Researcher: How does this 94-residue minibinder sit on its target, a bacterial GYD domain-containing protein?

Target: MIFHITSQHDYESCEGTQEQRGEDVRPRSERQQWVEGNDKVKVIGAYGYQTQHRYYAIVEADDYADVQALFSAAGHIRAGEVEVVPVNDAIAKRKEFGEWGKYPV

Starting binder: GPVVRVPLNGSERAVVRDGDRPVDVLVSVERRPADDDPDGPLALVTIESREVDANPDDKPGLFKMYMPVPSDELIFEIDEPGVRQRTEEDLRRQ

The two are predicted to dock like this:
Amino acid sequence: MIFHITSQHDYESCEGTQEQRGEDVRPRSERQQWVEGNDKVKVIGAYGYQTQHRYYAIVEADDYADVQALFSAAGHIRAGEVEVVPVNDAIAKRKEFGEWGKYPV
Amino acid sequence: GPVVRVPLNGSERAVVRDGDRPVDVLVSVERRPADDDPDGPLALVTIESREVDANPDDKPGLFKMYMPVPSDELIFEIDEPGVRQRTEEDLRRQ
């Protein structure tokens, strides 16, 4: 299944905010490792709107629990809210039905 | 981990362990109206988690999932840090 992810960090719970205050937090490189996925979750795309502490992703996994585990280990659940929505791959469907490129621009 | 049965528009609570840390987990299910959604009607499942000893000023962690509605209740097995939907058949195999 393919999922759309919105991760909204709370300002006070965000490790980036805690780092700016001089608190002891994980390195930024380690905090961002989730974008690589794991053996259960394939990260198709990962994008950030960092000035608003917000991240977006498209992932593929067999179970919601695997998605939850990835973002929990990344610290995103403790940092605020993670929303997971099952989505369709509109590009893949358009190609499967032979509609891709049918109408020149 | 513990198994909870959450009726539509209800909630259930469990305490699980994240390593040595006890975590208080609240699973809530809200039925969403049927829409033009191609995947059919969804339930909003909210998983709210907080370490038992957390600072009371800290906000709990929040995980929201839009899941299919297979019946009048959803069955979840809670493991750190995941919440996995189960069927009656799955539970019988254990």

Modeller: All structures and binding outcomes here are computed, not measured. The binder lays a strand alongside the target's, with L62, K64 and Y66 forming backbone hydrogen bonds to target G80, V82 and V84. Binder F63 rests in a largely nonpolar patch, while K59 and R84 pair with acidic target residues.

Researcher: The opening round makes R21Y, K59N and M67V in the binder. R21 has no steady contact, K59 forms a salt bridge with target D10, and M67 leans on target Y64. What happens?

Modeller: The design ranks lower, with no reliable pose. Losing the charge pair or methionine's reach may matter. The parent sequence, meaning the best so far, stays unchanged.

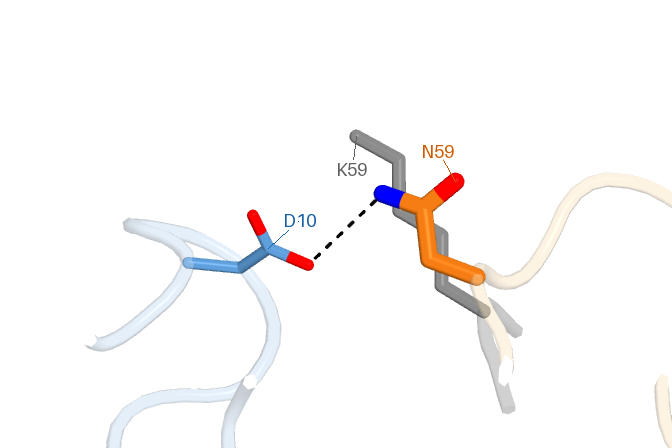
K59N beside target D10, with the old side chain gray, the new one orange and target residues blue. These views use one predicted model apiece and draw its polar contacts as dashes; the text counts only contacts that most of the models share.

Researcher: What about G61N, F63S and V83H? G61 grazes target I77, R78 and G80; F63 contacts target Q68, I77, V82 and V84; V83's backbone bonds to target Q68.

Modeller: These are predicted to be harmful, leaving the placement uncertain. Serine may be too small and polar for that patch, though it isn't tested alone.

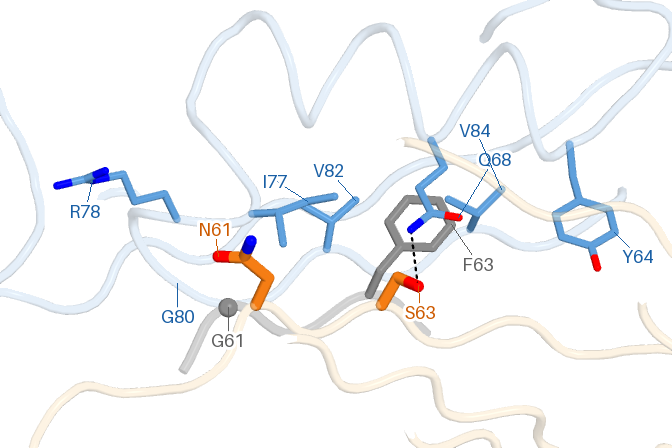
F63S and G61N near target Q68, I77, V82 and V84.

Researcher: And F63I alone, in that same patch?

Modeller: It ranks higher and becomes the parent sequence. Isoleucine keeps the same partners, and binder M65 now reaches target V84. A compact hydrophobic side chain may let the strands settle together better.

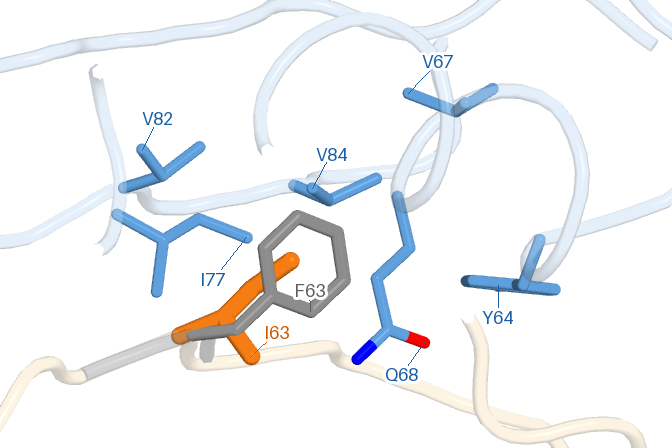
F63I among target Q68, I77, V82 and V84.

Researcher: Next come G61T, M67L and P81A. G61 skims the target, M67 meets target Y64, and P81 now lies against target A69 and S72.

Modeller: This ranks far lower, without a dependable pose. Glycine's flexibility, methionine's shape or proline's rigidity could each be missed.

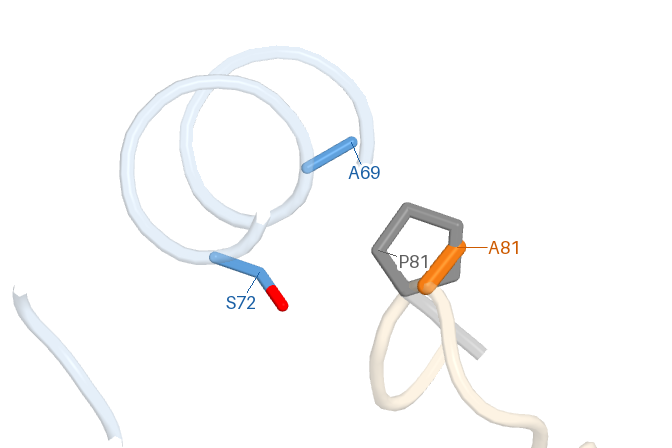
P81A beside target A69 and S72.

Researcher: How do L62Q, Y66T and V83I fare? L62 touches target E81, Y66 covers target E83 and V85 and hydrogen-bonds to the former, and V83 bonds to target Q68.

Modeller: They rank lower. Backbone bonds survive, and binder I83 and P68 gain packing against target Q68 and Y64, respectively. But the side-chain contacts at 62 and 66 vanish, as does binder R84's bridge to target D63, probably outweighing those gains.

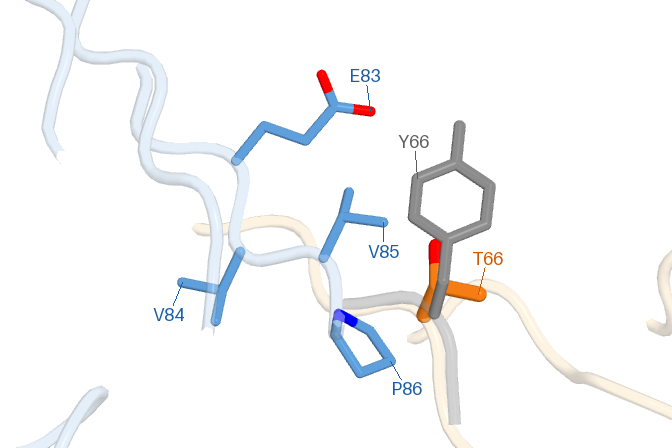
Y66T beside target E83 through P86.

Researcher: Suppose G61T and M67L come with Y66R, replacing the ring over target E83 and V85?

Modeller: The combination is predicted to be harmful, and no clear pose emerges. The repeated replacements may be responsible, so arginine can't be judged separately.

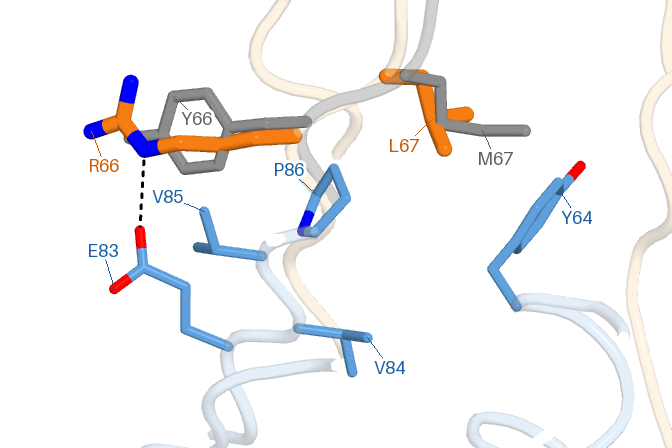
Y66R and M67L near target Y64, E83 and V85.

Researcher: What of E51Q, at a position without steady contact, and Y66L, replacing that same ring?

Modeller: The pair ranks lower. Binder Q51 and D18 gain contacts with target R78, among other additions, but L66 keeps only backbone bonds and I63 loses target V84. As with threonine, the tyrosine's broad face may be missed.

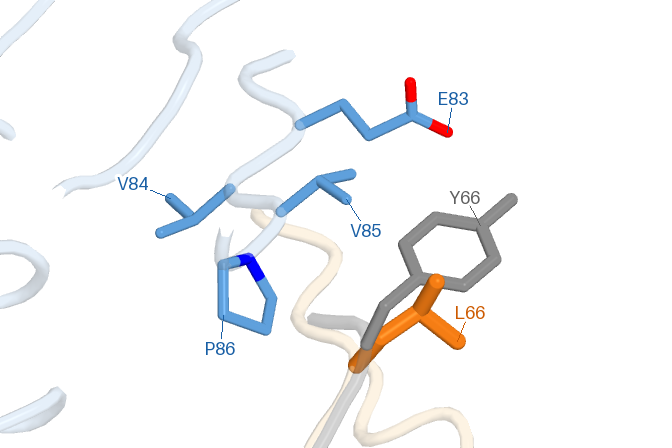
Y66L beside target E83 through P86.

Researcher: This round combines R21E, which has no steady partner to lose, with M67F, against target Y64.

Modeller: It ranks far lower and cannot be placed with confidence. Valine, leucine and phenylalanine at 67 all appear in losing designs, suggesting that flexible methionine suits the spot, although none is isolated.

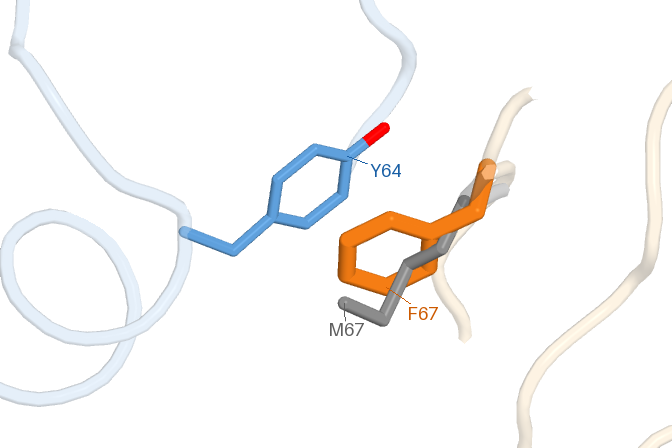
M67F beside target Y64.

Researcher: And E51I, P60A and L62F? E51 lacks a steady partner, P60 brushes target G80, and L62 rests on target E81.

Modeller: Together they are predicted to be harmful. With no trustworthy pose, contacts cannot explain why.

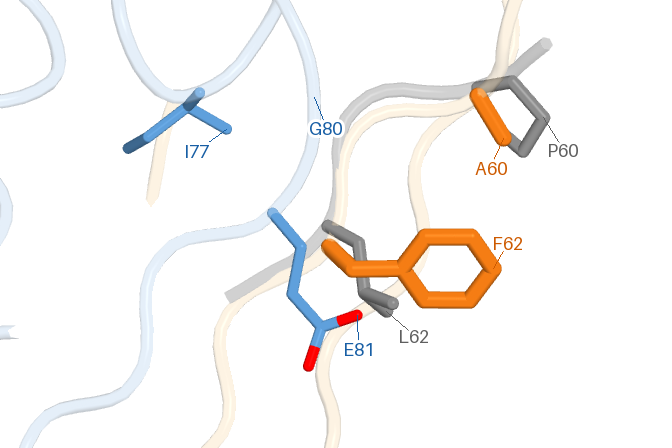
L62F and P60A near target I77, G80 and E81.

Researcher: Consider R21W, L62N and K64M. R21 is unengaged, L62 touches target E81, and K64 lies along target E81 and E83, forming a salt bridge with E81.

Modeller: The design ranks far lower, its placement unresolved. Removing a positive charge beside two glutamates is one plausible cause.

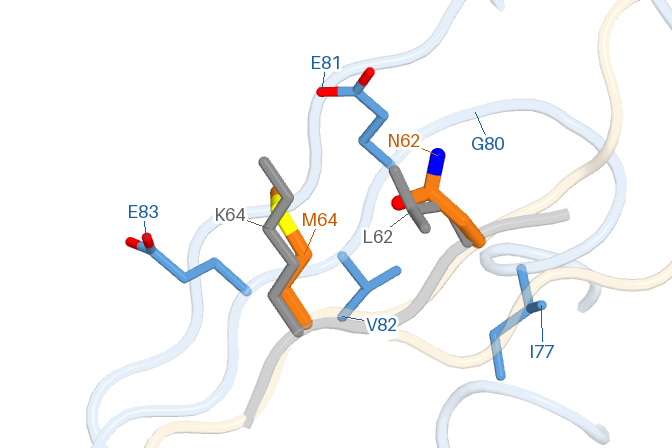
K64M and L62N near target I77 and G80 through E83.

Researcher: What does E80Q do, in a binder loop with no steady target contact?

Modeller: It is predicted to be harmless, ranking about level, and isn't carried forward. Glutamine finds no partner either, so this charge seems to matter little.

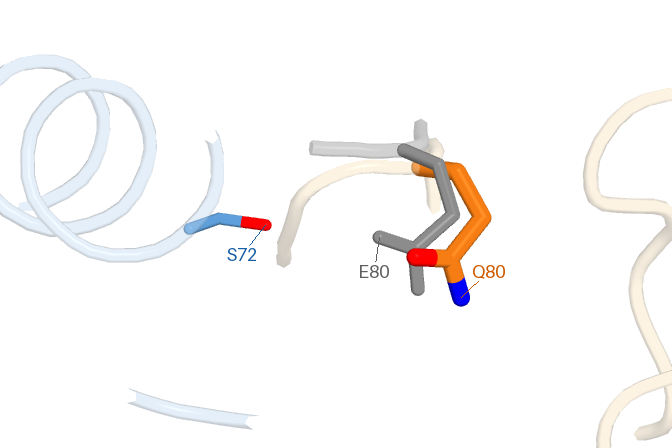
E80Q near target S72.

Researcher: How about I47R and K64I? I47 grazes target Q68, and K64 faces the two target glutamates.

Modeller: They rank lower. R47 has no lasting contact, while I64 keeps its backbone bonds but loses the salt bridge and its packing on target E83. Binder Y66, P81 and R84 also shed contacts. This again suggests that 64 needs a positive charge.

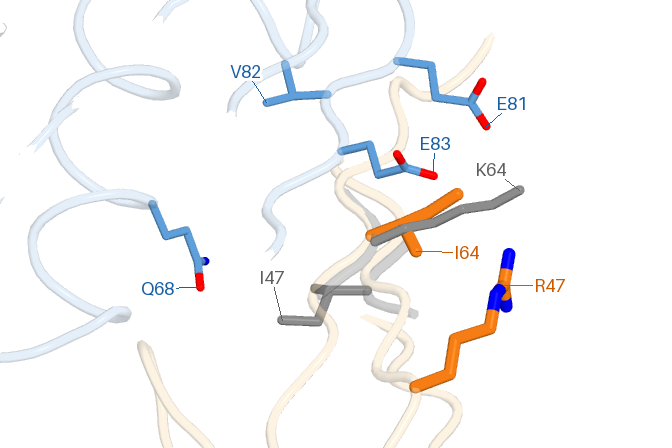
K64I and I47R near target Q68, E81, V82 and E83.

Researcher: And L62W alone, where leucine meets target E81?

Modeller: That replacement is predicted to be harmful. Tryptophan keeps the same contacts, and binder K59 adds packing on target D10, so the contacts don't explain the drop.

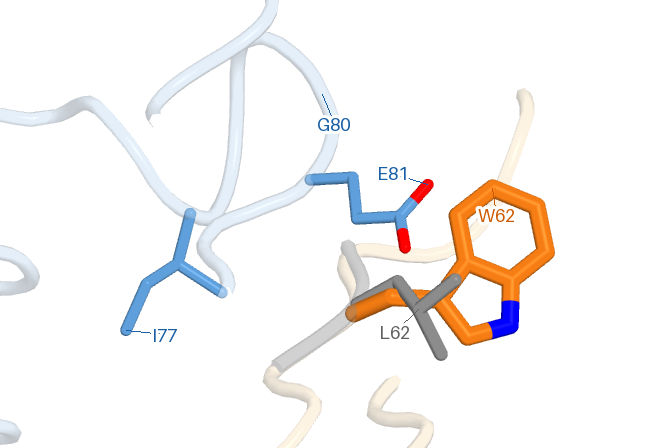
L62W beside target I77, G80 and E81.

Researcher: Now L62K, at that same spot, comes with G82Y, where glycine only skims target Q68.

Modeller: This ranks higher, and both enter the parent sequence. K62 adds a backbone bond to target I77, and Y82 spreads over target helix residues A65, Q68 and A69. Target E83 trades its hydrogen bond with binder Y66 for a salt bridge with K64. Either the helix coverage or the extra positive charge near the acidic strand could be responsible.

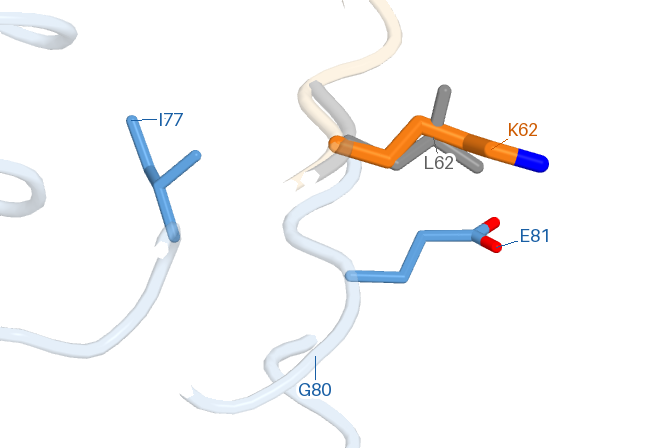
L62K beside target I77, G80 and E81.

Researcher: What follows from K59R and I63S? K59 pairs with target D10, and I63 fills the nonpolar patch.

Modeller: The design ranks far lower. R59 contacts target D10 and G80 but lacks the salt bridge. S63 hydrogen-bonds to target Q68 and still touches V82, yet loses I77 and V84. A polar bond probably makes a poor substitute for that hydrophobic packing.

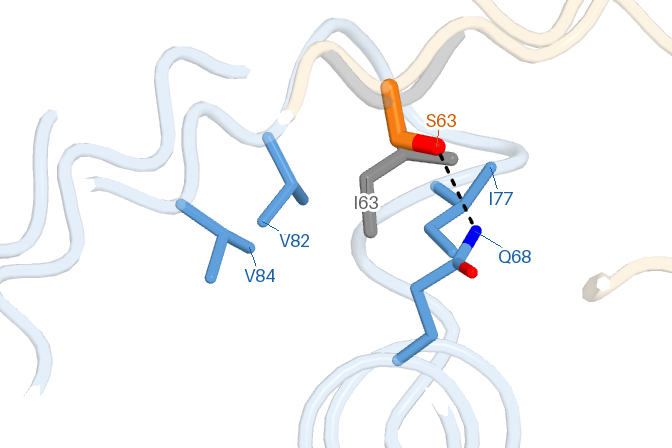
I63S among target Q68, I77, V82 and V84.

Researcher: What about D39F and E73V? Neither old residue steadily touches the target.

Modeller: The pair is predicted to be helpful and joins the parent sequence. F39 settles against target P86, V87 and N88, while V73 stays unengaged. The ring plausibly extends the interface, though its effect isn't isolated.

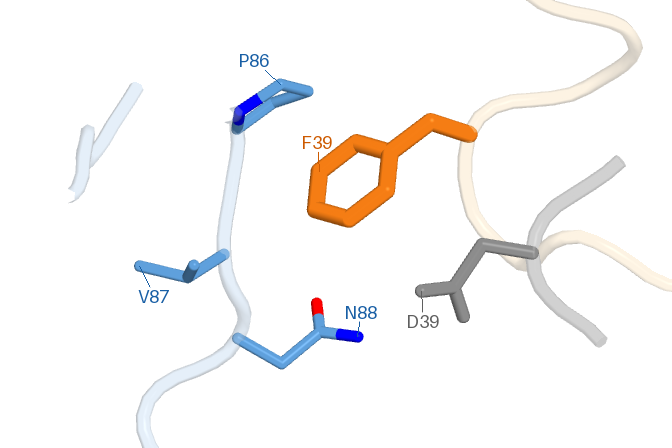
D39F near target P86, V87 and N88, with the old binder laid onto the new pose.

Researcher: Then F39D and K62L restore two starting residues. F39 covers that patch, while K62 bonds along the target backbone and here also forms a salt bridge with target E81.

Modeller: The reversal ranks lower. Position 39 loses its contacts, L62 lacks the bridge and the bond to target I77, and binder K64 loses its bridge to target E83. Either replacement could account for it.

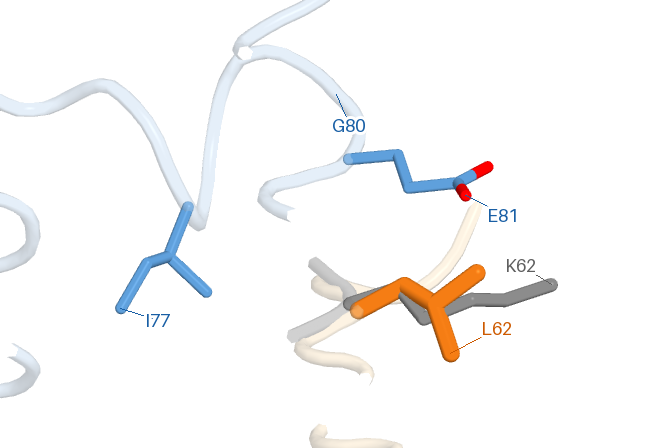
K62L beside target I77, G80 and E81.

Researcher: And R32E, K64R and E80P? R32 and E80 have no steady contacts, while K64 bridges target E81 and E83.

Modeller: They rank higher, and all three are kept. R64 retains both bridges and its backbone bonds, though it no longer packs against target E83, and binder Y82 loses target Q68. E32 and P80 remain unengaged, so the contacts leave the gain unexplained.

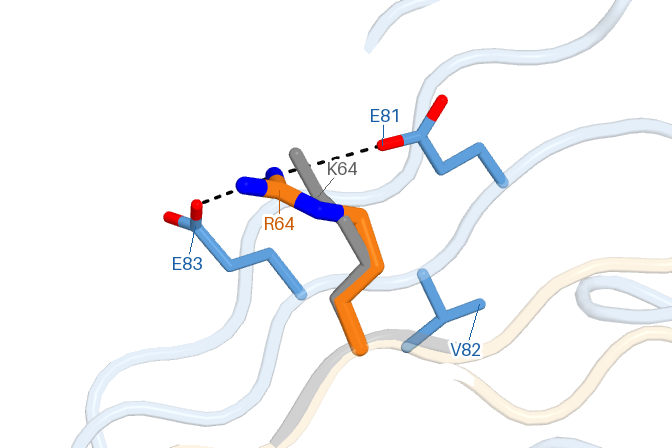
K64R beside target E81, V82 and E83.

Researcher: How do K62S and P68L do? K62 lies against target E81, and P68 against target Y64.

Modeller: They are predicted to be very harmful. S62 keeps only backbone bonds and L68 has no steady contact, while binder K59 loses its bridge to target D10 and M65 loses target Q68. Backbone pairing apparently needs side-chain support.

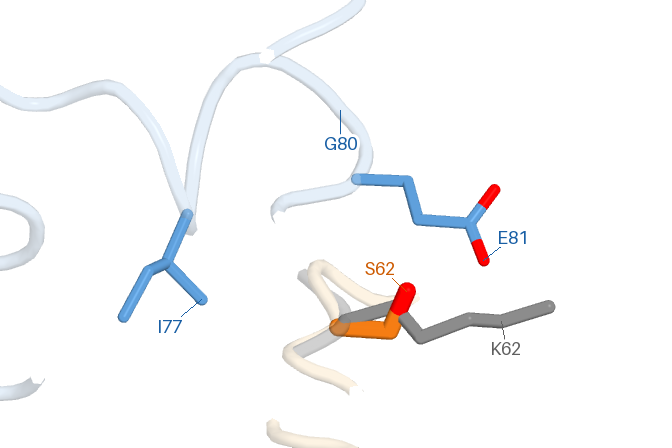
K62S beside target I77, G80 and E81.

Researcher: Which design is best overall?

Modeller: The one carrying R32E, D39F, L62K, F63I, K64R, E73V, E80P and G82Y. It ranks far higher than the start, with moderate confidence in its predicted interface.

Final binder: GPVVRVPLNGSERAVVRDGDRPVDVLVSVEREPADDDPFGPLALVTIESREVDANPDDKPGKIRMYMPVPSDVLIFEIDPPYVRQRTEEDLRRQ

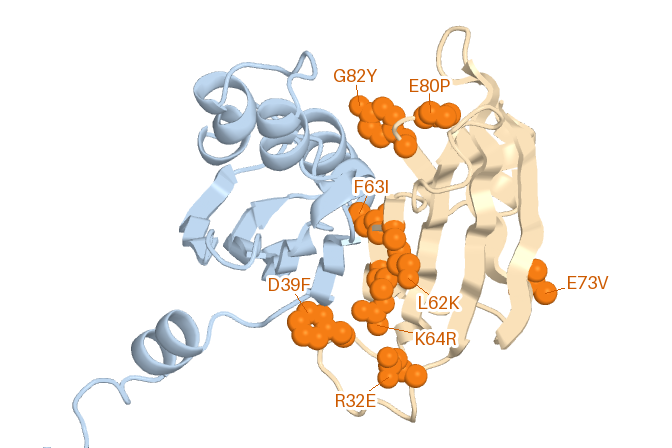
The final complex, with the target pale blue, the binder pale orange and side chains that differ from the start as orange spheres.

Researcher: What does this target want from a binder?

Modeller: The predictions favor a strand, binder positions 62 to 66, paired with the target's backbone from G80 to V84. Isoleucine at 63, in the nonpolar patch, is the one individually demonstrated predicted gain. Grouped replacements suggest long, positive side chains at 62 and 64 facing target E81 and E83, tyrosine at 66 over target V85, and M67 and P68 against target Y64.

Around that core, they favor aromatic rings at binder 39, on target P86 to N88, and at binder 82, on the target helix, with K59 and R84 pairing with target D10 and D63. They disfavor tryptophan at 62 and designs that put serine at 63, remove the charge at 64, or replace Y66 or M67.